Editing a nanobody against a Marinobacter monooxygenase

The target is antibiotic biosynthesis monooxygenase from Marinobacter: MIAREWKCRVPEAHSAGFTGYLYETGIKDSSATPGFLGAQIFRRSLPAKIELTLITYWDKLESIKAFAGNDISRARLYPEDEVYELEPDLSVQHYEVIEHQFSAEQRG

The starting nanobody, numbered sequentially, is: QVQLVESGGALVQPGGSLRLSCAASGFTAREYLMRWYRQAPGKEREWVAGMLSYDGRTSYEDSVKGRFTISRDDARNTVYLQMNSLKPEDTAVYYCNVRDRQDYWGQGTQVTVSS

The predicted pose of the binder on its target:
Amino acid sequence: MIAREWKCRVPEAHSAGFTGYLYETGIKDSSATPGFLGAQIFRRSLPAKIELTLITYWDKLESIKAFAGNDISRARLYPEDEVYELEPDLSVQHYEVIEHQFSAEQRG
Amino acid sequence: QVQLVESGGALVQPGGSLRLSCAASGFTAREYLMRWYRQAPGKEREWVAGMLSYDGRTSYEDSVKGRFTISRDDARNTVYLQMNSLKPEDTAVYYCNVRDRQDYWGQGTQVTVSS
Repeated sequence: MIAREWKCRVPEAHSAGFTGYLYETGIKDSSATPGFLGAQIFRRSLPAKIELTLITYWDKLESIKAFAGNDISRARLYPEDEVYELEPDLSVQHYEVIEHQFSAEQRG
Repeated sequence: QVQLVESGGALVQPGGSLRLSCAASGFTAREYLMRWYRQAPGKEREWVAGMLSYDGRTSYEDSVKGRFTISRDDARNTVYLQMNSLKPEDTAVYYCNVRDRQDYWGQGTQVTVSS
């Protein structure tokens, strides 16, 4: 399982709007791509900004190419980012997931 | 070398039409998010239209929806902006943009809408 990590920052005023936009663009497109396993959005406060981290999970690196193109290290950016004053990381990192644990109740 | 060259800017009357071109070299435009921006005198550069990599989904700033159309010719590696029903408020320098680890901009092309 591969994790794809993308980070960005938006002004506090745009945080809710951009989180919704991220759901309708990056998550929606990823979830429609074969090999997608799941996603998480992390949020933390910075001075006058909110940092968001999108983690998507994939069965293999090849599956990510169908979403992100042949150079998977590039962020797949969407046309309306400027409306939210987005400060995107333009490169993304990939990790082999060697362990993940959730409570037994979450396995259901 | 990534290069973007805009052309097609002109003086036109209100209600007129104009097509801008952005010739791309050093990269394959289909593989990237391609966008048009504009900058009016004394204002900040603003996003106008964009075309998503590969599948070519388009999006537009509200004030140009229904009047402007972004398109891409993959064989010519060129992006277009068809501008219809032009208004004086559309007067600006128009820029083509691609973002790959950094922003690349063309030189811009002047559009002036005046009677």

However plausible, all structures and binding effects here are computed, not measured.

The first variant, p.Leu52Ser in CDR2, ranks about level with the start, which remains the incumbent. Leucine lies against target Arg76 and Tyr78, whereas the smaller serine meets Pro79. Binder Tyr37 and Trp47 also lose some packing, so the changes may roughly cancel.

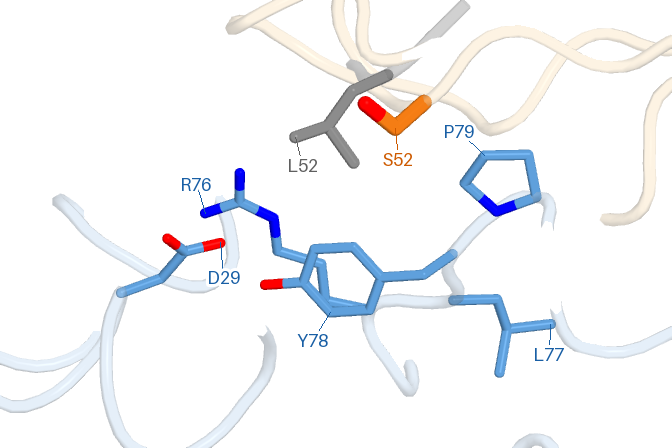
p.Leu52Ser by target Arg76, Tyr78 and Pro79, with the old side chain gray, the new orange and the target blue. Here and below, any dashes link polar atoms that lie close in one sampled model; a bond that most other predictions lack is treated as absent in the text.

With p.Gly50Pro/p.Leu52Phe/p.Asp100Glu, the predicted loss is large. In the incumbent, CDR2 Gly50 grazes target Pro79, Leu52 lies against Arg76 and Tyr78, and CDR3 Asp100 grazes Arg74. The variant cannot be placed reliably. Proline may distort the backbone or phenylalanine crowd the site, but neither is tested alone.

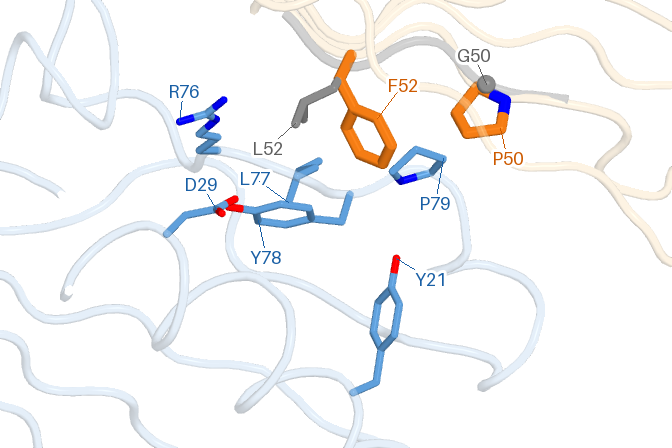
p.Gly50Pro/p.Leu52Phe overlaid on the incumbent's pose, by target Arg76 to Pro79.

Next, p.Glu31Asp/p.Tyr32Arg/p.Asp55Tyr ranks far worse. It removes the salt bridge from CDR2 Asp55 to target Arg76, shortens CDR1 Glu31 near target Arg74, and puts a positive charge where Tyr32 rests on that arginine. Charge mismatch is plausible, though no dependable complex emerges to show it.

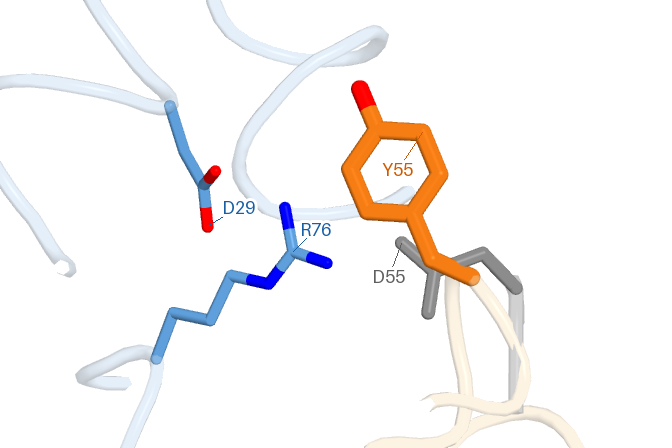
p.Asp55Tyr overlaid on the incumbent's pose, by target Asp29 and Arg76.

The combination p.Tyr32Leu/p.Leu52Ser/p.Arg101Lys ranks better and becomes the incumbent. Leu32 keeps the packing against target Arg74, which now forms a salt bridge with binder Glu31, while Ser52 only skims the target. In CDR3, Arg101's salt bridge to target Asp71 and hydrogen bond to Ser73 give way to faint lysine contacts with Leu90 and Ser91. Better charge pairing at Arg74 may outweigh that, but no single edit can take the credit.

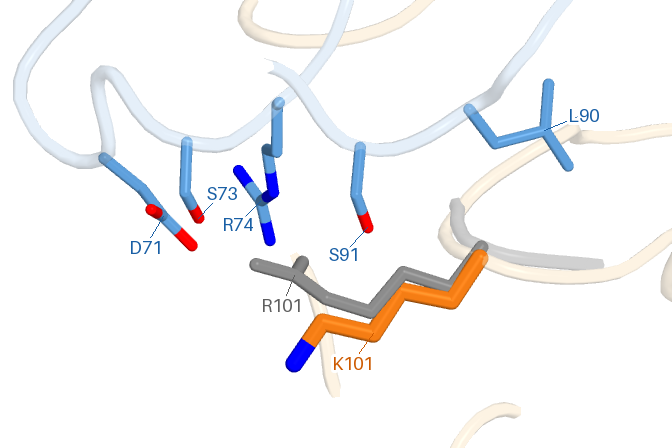
p.Arg101Lys among target Asp71, Ser73, Leu90 and Ser91.

In CDR2, p.Arg57His brings a predicted loss. Arginine pairs with target Asp29 and leans on Tyr78. The shorter, mostly neutral histidine instead lies against target Pro79 and Glu80, hydrogen bonding to the latter, which apparently fails to compensate.

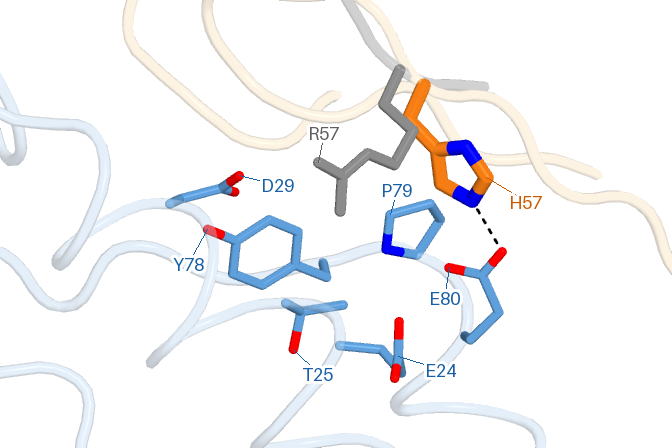
p.Arg57His with target Asp29, Tyr78, Pro79 and Glu80.

The CDR3 edit p.Asp100Phe ranks worse. In this incumbent, Asp100 forms a salt bridge with target Arg74. An aromatic ring cannot supply that negative charge, and the variant's placement is uncertain.

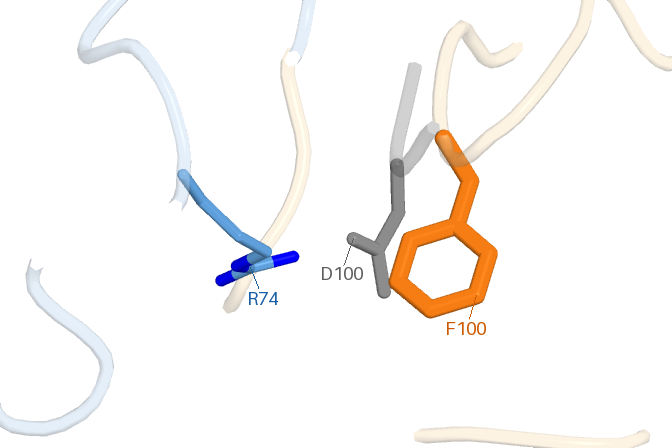
p.Asp100Phe beside target Arg74.

For p.Leu33Phe in CDR1, the result is a large predicted loss. Leucine nestles against target Leu77, Tyr78 and Pro79, a largely nonpolar stretch of loop. Phenylalanine is also hydrophobic but yields no trustworthy pose, suggesting that its rigid ring does not fit.

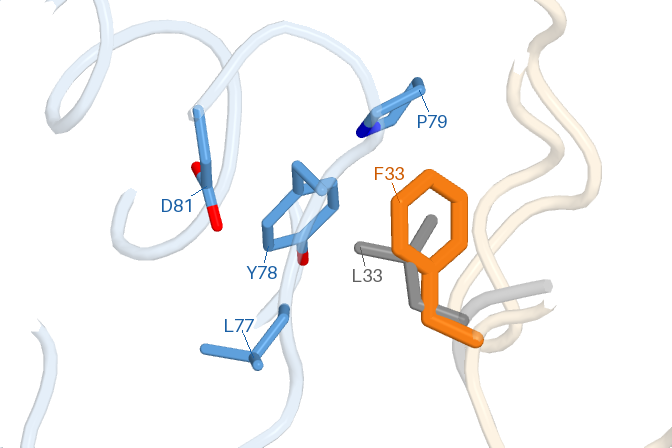
p.Leu33Phe overlaid on the incumbent's pose, against target Leu77, Tyr78 and Pro79.

Back in CDR2, p.Ser53Ala gives a predicted gain and is carried forward. With or without the hydroxyl, this residue only brushes target Arg76, so the contacts do not explain the gain.

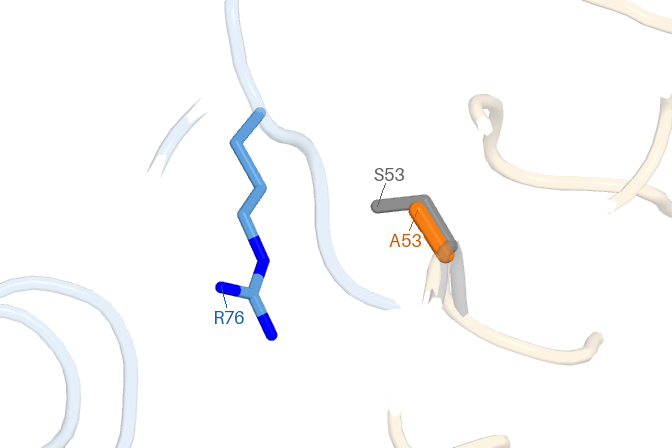
p.Ser53Ala near target Arg76.

Further along CDR2, p.Ser59Trp ranks far worse. Serine sits against target Pro79 and Glu80 and hydrogen bonds to the glutamate. Tryptophan probably needs more room than this spot offers, and no convincing complex is found.

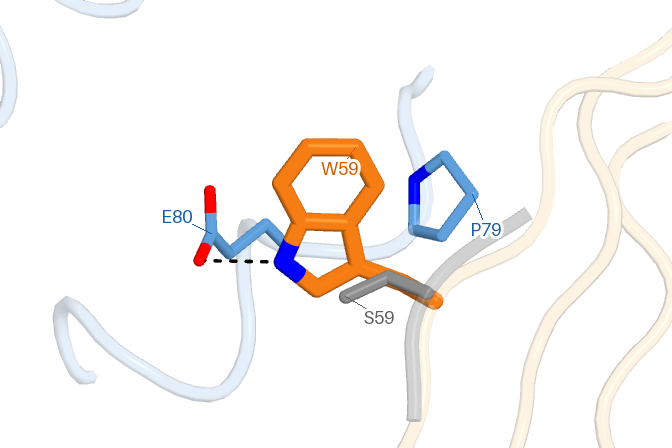
p.Ser59Trp by target Pro79 and Glu80.

Together, p.Ser52His/p.Arg57Pro/p.Lys101Arg produce a large predicted loss. Histidine adds bulk beside target Leu77 to Pro79, and proline removes the charge that pairs with Asp29. Binder Lys101, by now modelled bonding to target Asp71 and Ser73, reverts to a residue that made those bonds at the start. That points toward the CDR2 edits, although the pose is unresolved and the effects cannot be separated.

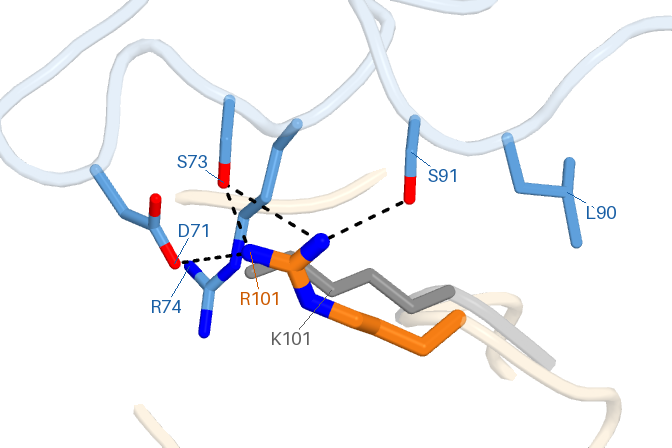
p.Lys101Arg with target Asp71, Ser73 and Arg74.

With p.Arg57Gln, the ranking is essentially unchanged, and the incumbent keeps arginine. Glutamine replaces the salt bridge to target Asp29 with a hydrogen bond and still rests on Tyr78. Reaching these partners, which histidine does not, seems to matter more than carrying a positive charge.

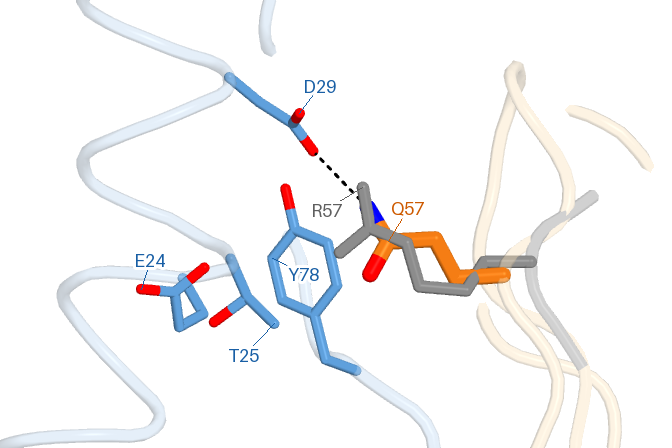
p.Arg57Gln with target Asp29 and Tyr78.

The CDR1 edit p.Leu33Ile ranks far worse. Isoleucine touches the same target Leu77, Tyr78 and Pro79, but contacts shift elsewhere. Despite some new CDR2 packing, binder Tyr37 loses its packing with target Glu82, Ser59 loses its hydrogen bond to Glu80, and Asp100 approaches the like-charged Asp71. Branching nearer the backbone may reseat the nanobody, though these shifts do not clearly explain so large a loss.

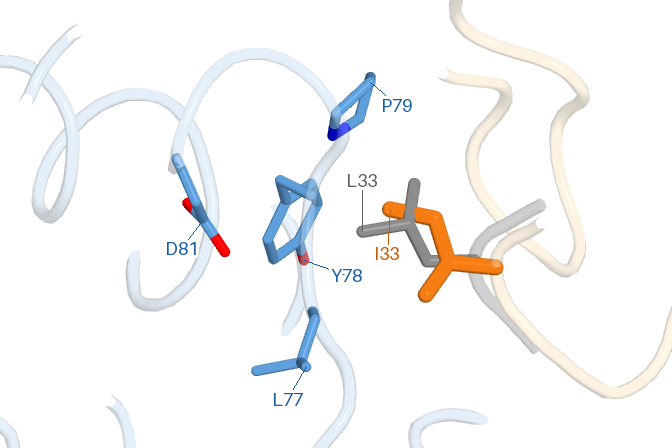
p.Leu33Ile against target Leu77, Tyr78 and Pro79.

At the start of CDR2, p.Gly50Ser ranks better and joins the incumbent. Glycine hardly reaches target Pro79, whereas serine settles against its ring, as binder Ser52 now does too. A small side chain appears to fill a gap, outweighing the lost hydrogen bond from binder Ser59 to target Glu80.

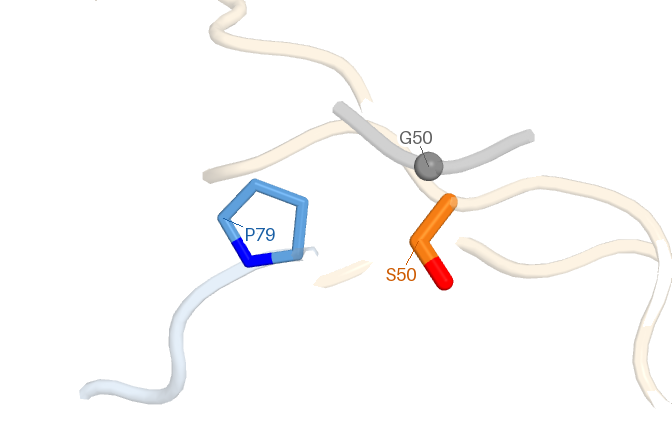
p.Gly50Ser beside target Pro79.

Then p.Ala53Arg gives a large predicted loss. Alanine makes only glancing contact with target Arg76, and a long, positive side chain there could cause both crowding and repulsion. The variant has no reliable pose to distinguish the two.

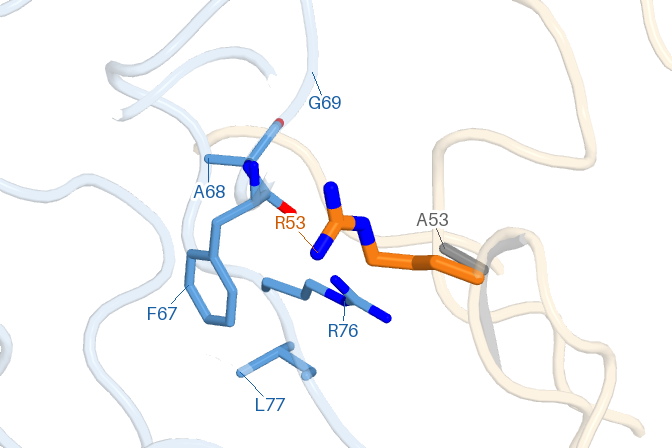
p.Ala53Arg overlaid on the incumbent's pose, near target Phe67 to Gly69 and Arg76.

In CDR3, p.Asp103Asn ranks worse. The edit removes a charge while keeping nearly the same shape. Both side chains merely graze target Leu90, leaving the loss unexplained by contacts.

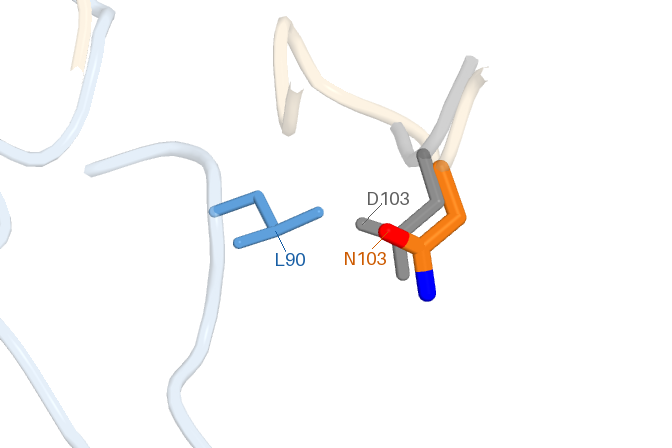
p.Asp103Asn near target Leu90.

The variant p.Asp100Leu ranks far worse. It gives up the salt bridge to target Arg74 and cannot be positioned with confidence. Since leucine and phenylalanine both lose here, the missing carboxylate is the likely common cause.

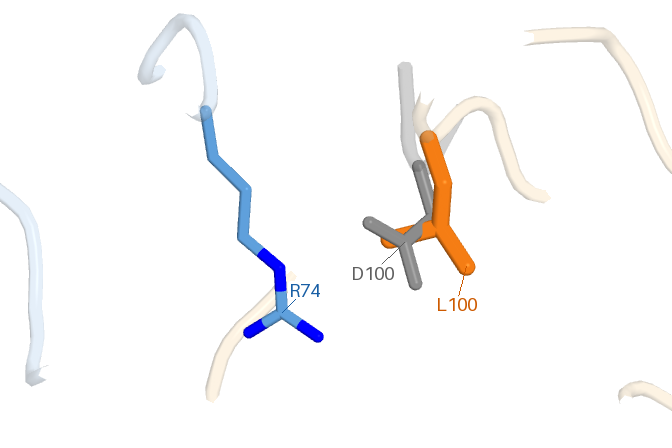
p.Asp100Leu overlaid on the incumbent's pose, beside target Arg74.

Reversing a charge with p.Arg57Asp brings a large predicted loss. Although close to the positive target Arg76, arginine bridges to Asp29 and covers Tyr78 and Pro79. Aspartate is probably too short for that packing and repelled by Asp29, and its binding mode is unresolved.

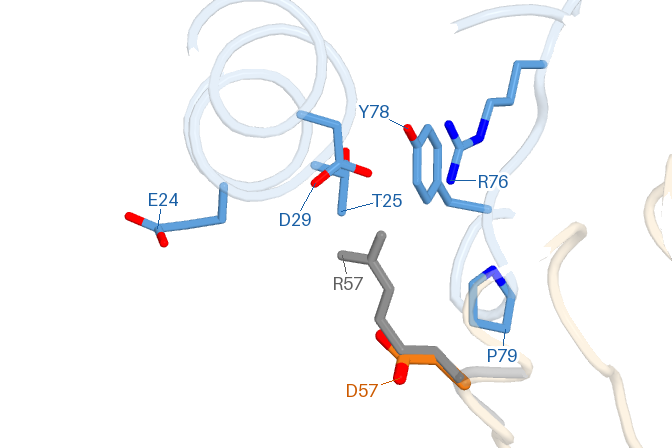
p.Arg57Asp overlaid on the incumbent's pose, with target Asp29, Arg76 and Tyr78.

Spanning CDR2 and CDR3, p.Tyr54Lys/p.Arg99Lys/p.Asp103Phe ranks far worse. Binder Tyr54 and Asp103 touch the target only lightly, while Arg99 stretches across target Leu77, Pro88 and Leu90. Lysine lacks arginine's flat end group and may pack less well, but with three edits and no credible pose, the cause stays open.

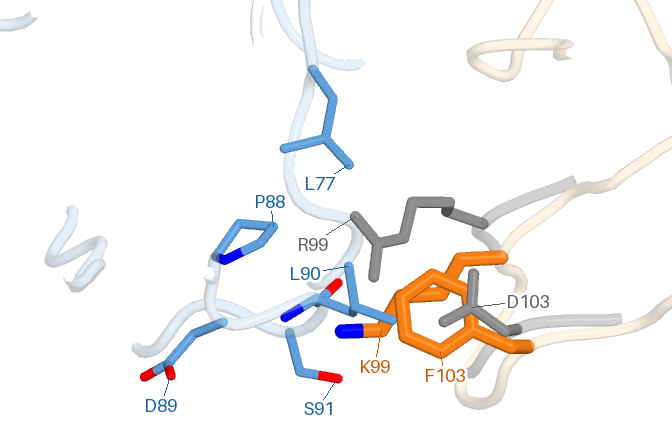
p.Arg99Lys/p.Asp103Phe overlaid on the incumbent's pose, by target Leu77, Pro88 and Leu90.

For p.Phe27His/p.Arg57Glu/p.Ser59Val, the predicted loss is large. CDR1 Phe27 only skims target Arg74, whereas glutamate puts an acid in place of target Asp29's partner, and valine adds a branch where Ser59 meets target Pro79 and Glu80. No firm placement results. Repulsion would agree with p.Arg57Asp, though any of the edits could contribute.

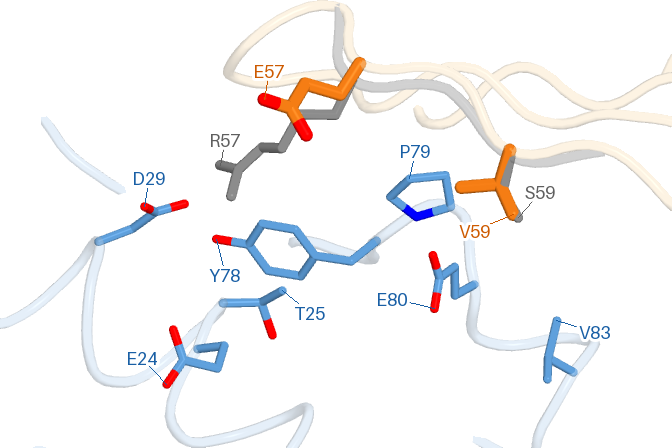
p.Arg57Glu/p.Ser59Val overlaid on the incumbent's pose, with target Asp29, Pro79 and Glu80.

The best design overall carries p.Tyr32Leu/p.Gly50Ser/p.Leu52Ser/p.Ser53Ala/p.Arg101Lys. It ranks far better than the start, and its interface is predicted with confidence.

Its sequence is: QVQLVESGGALVQPGGSLRLSCAASGFTARELLMRWYRQAPGKEREWVASMSAYDGRTSYEDSVKGRFTISRDDARNTVYLQMNSLKPEDTAVYYCNVRDKQDYWGQGTQVTVSS

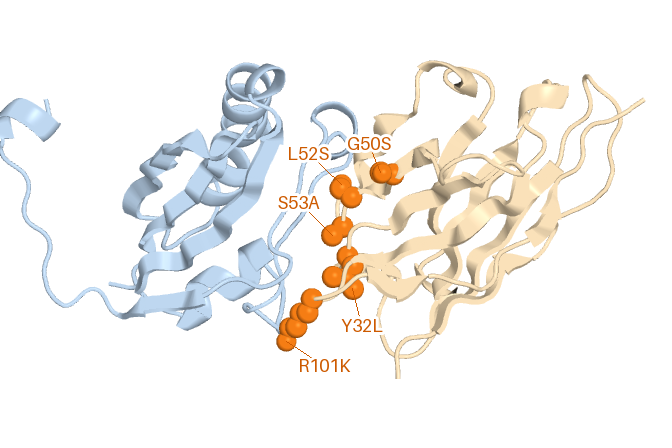
The final complex, with the target pale blue, the binder pale orange and side chains that differ from the start as orange spheres.

The predictions favor a close fit around the target loop from Leu77 to Glu80. On the binder, that means leucine at 33, where even isoleucine does poorly, and small residues at 50, 52, 53 and 59, with serine preferred to glycine at 50. Binder Arg99 covers target Leu77, Pro88 and Leu90, while Arg35, Tyr37 and Trp47 engage target Glu82, although none of these is tested alone.

Around that core, the predictions favor complementary polar groups: binder Glu31 and Asp100 for target Arg74, a basic residue at 101 for Asp71, and a long hydrogen bond donor at 57, arginine or glutamine, for Asp29. They disfavor bulky side chains at 53 and 59, an acid or histidine at 57, hydrophobic replacements for Asp100, and asparagine in place of Asp103.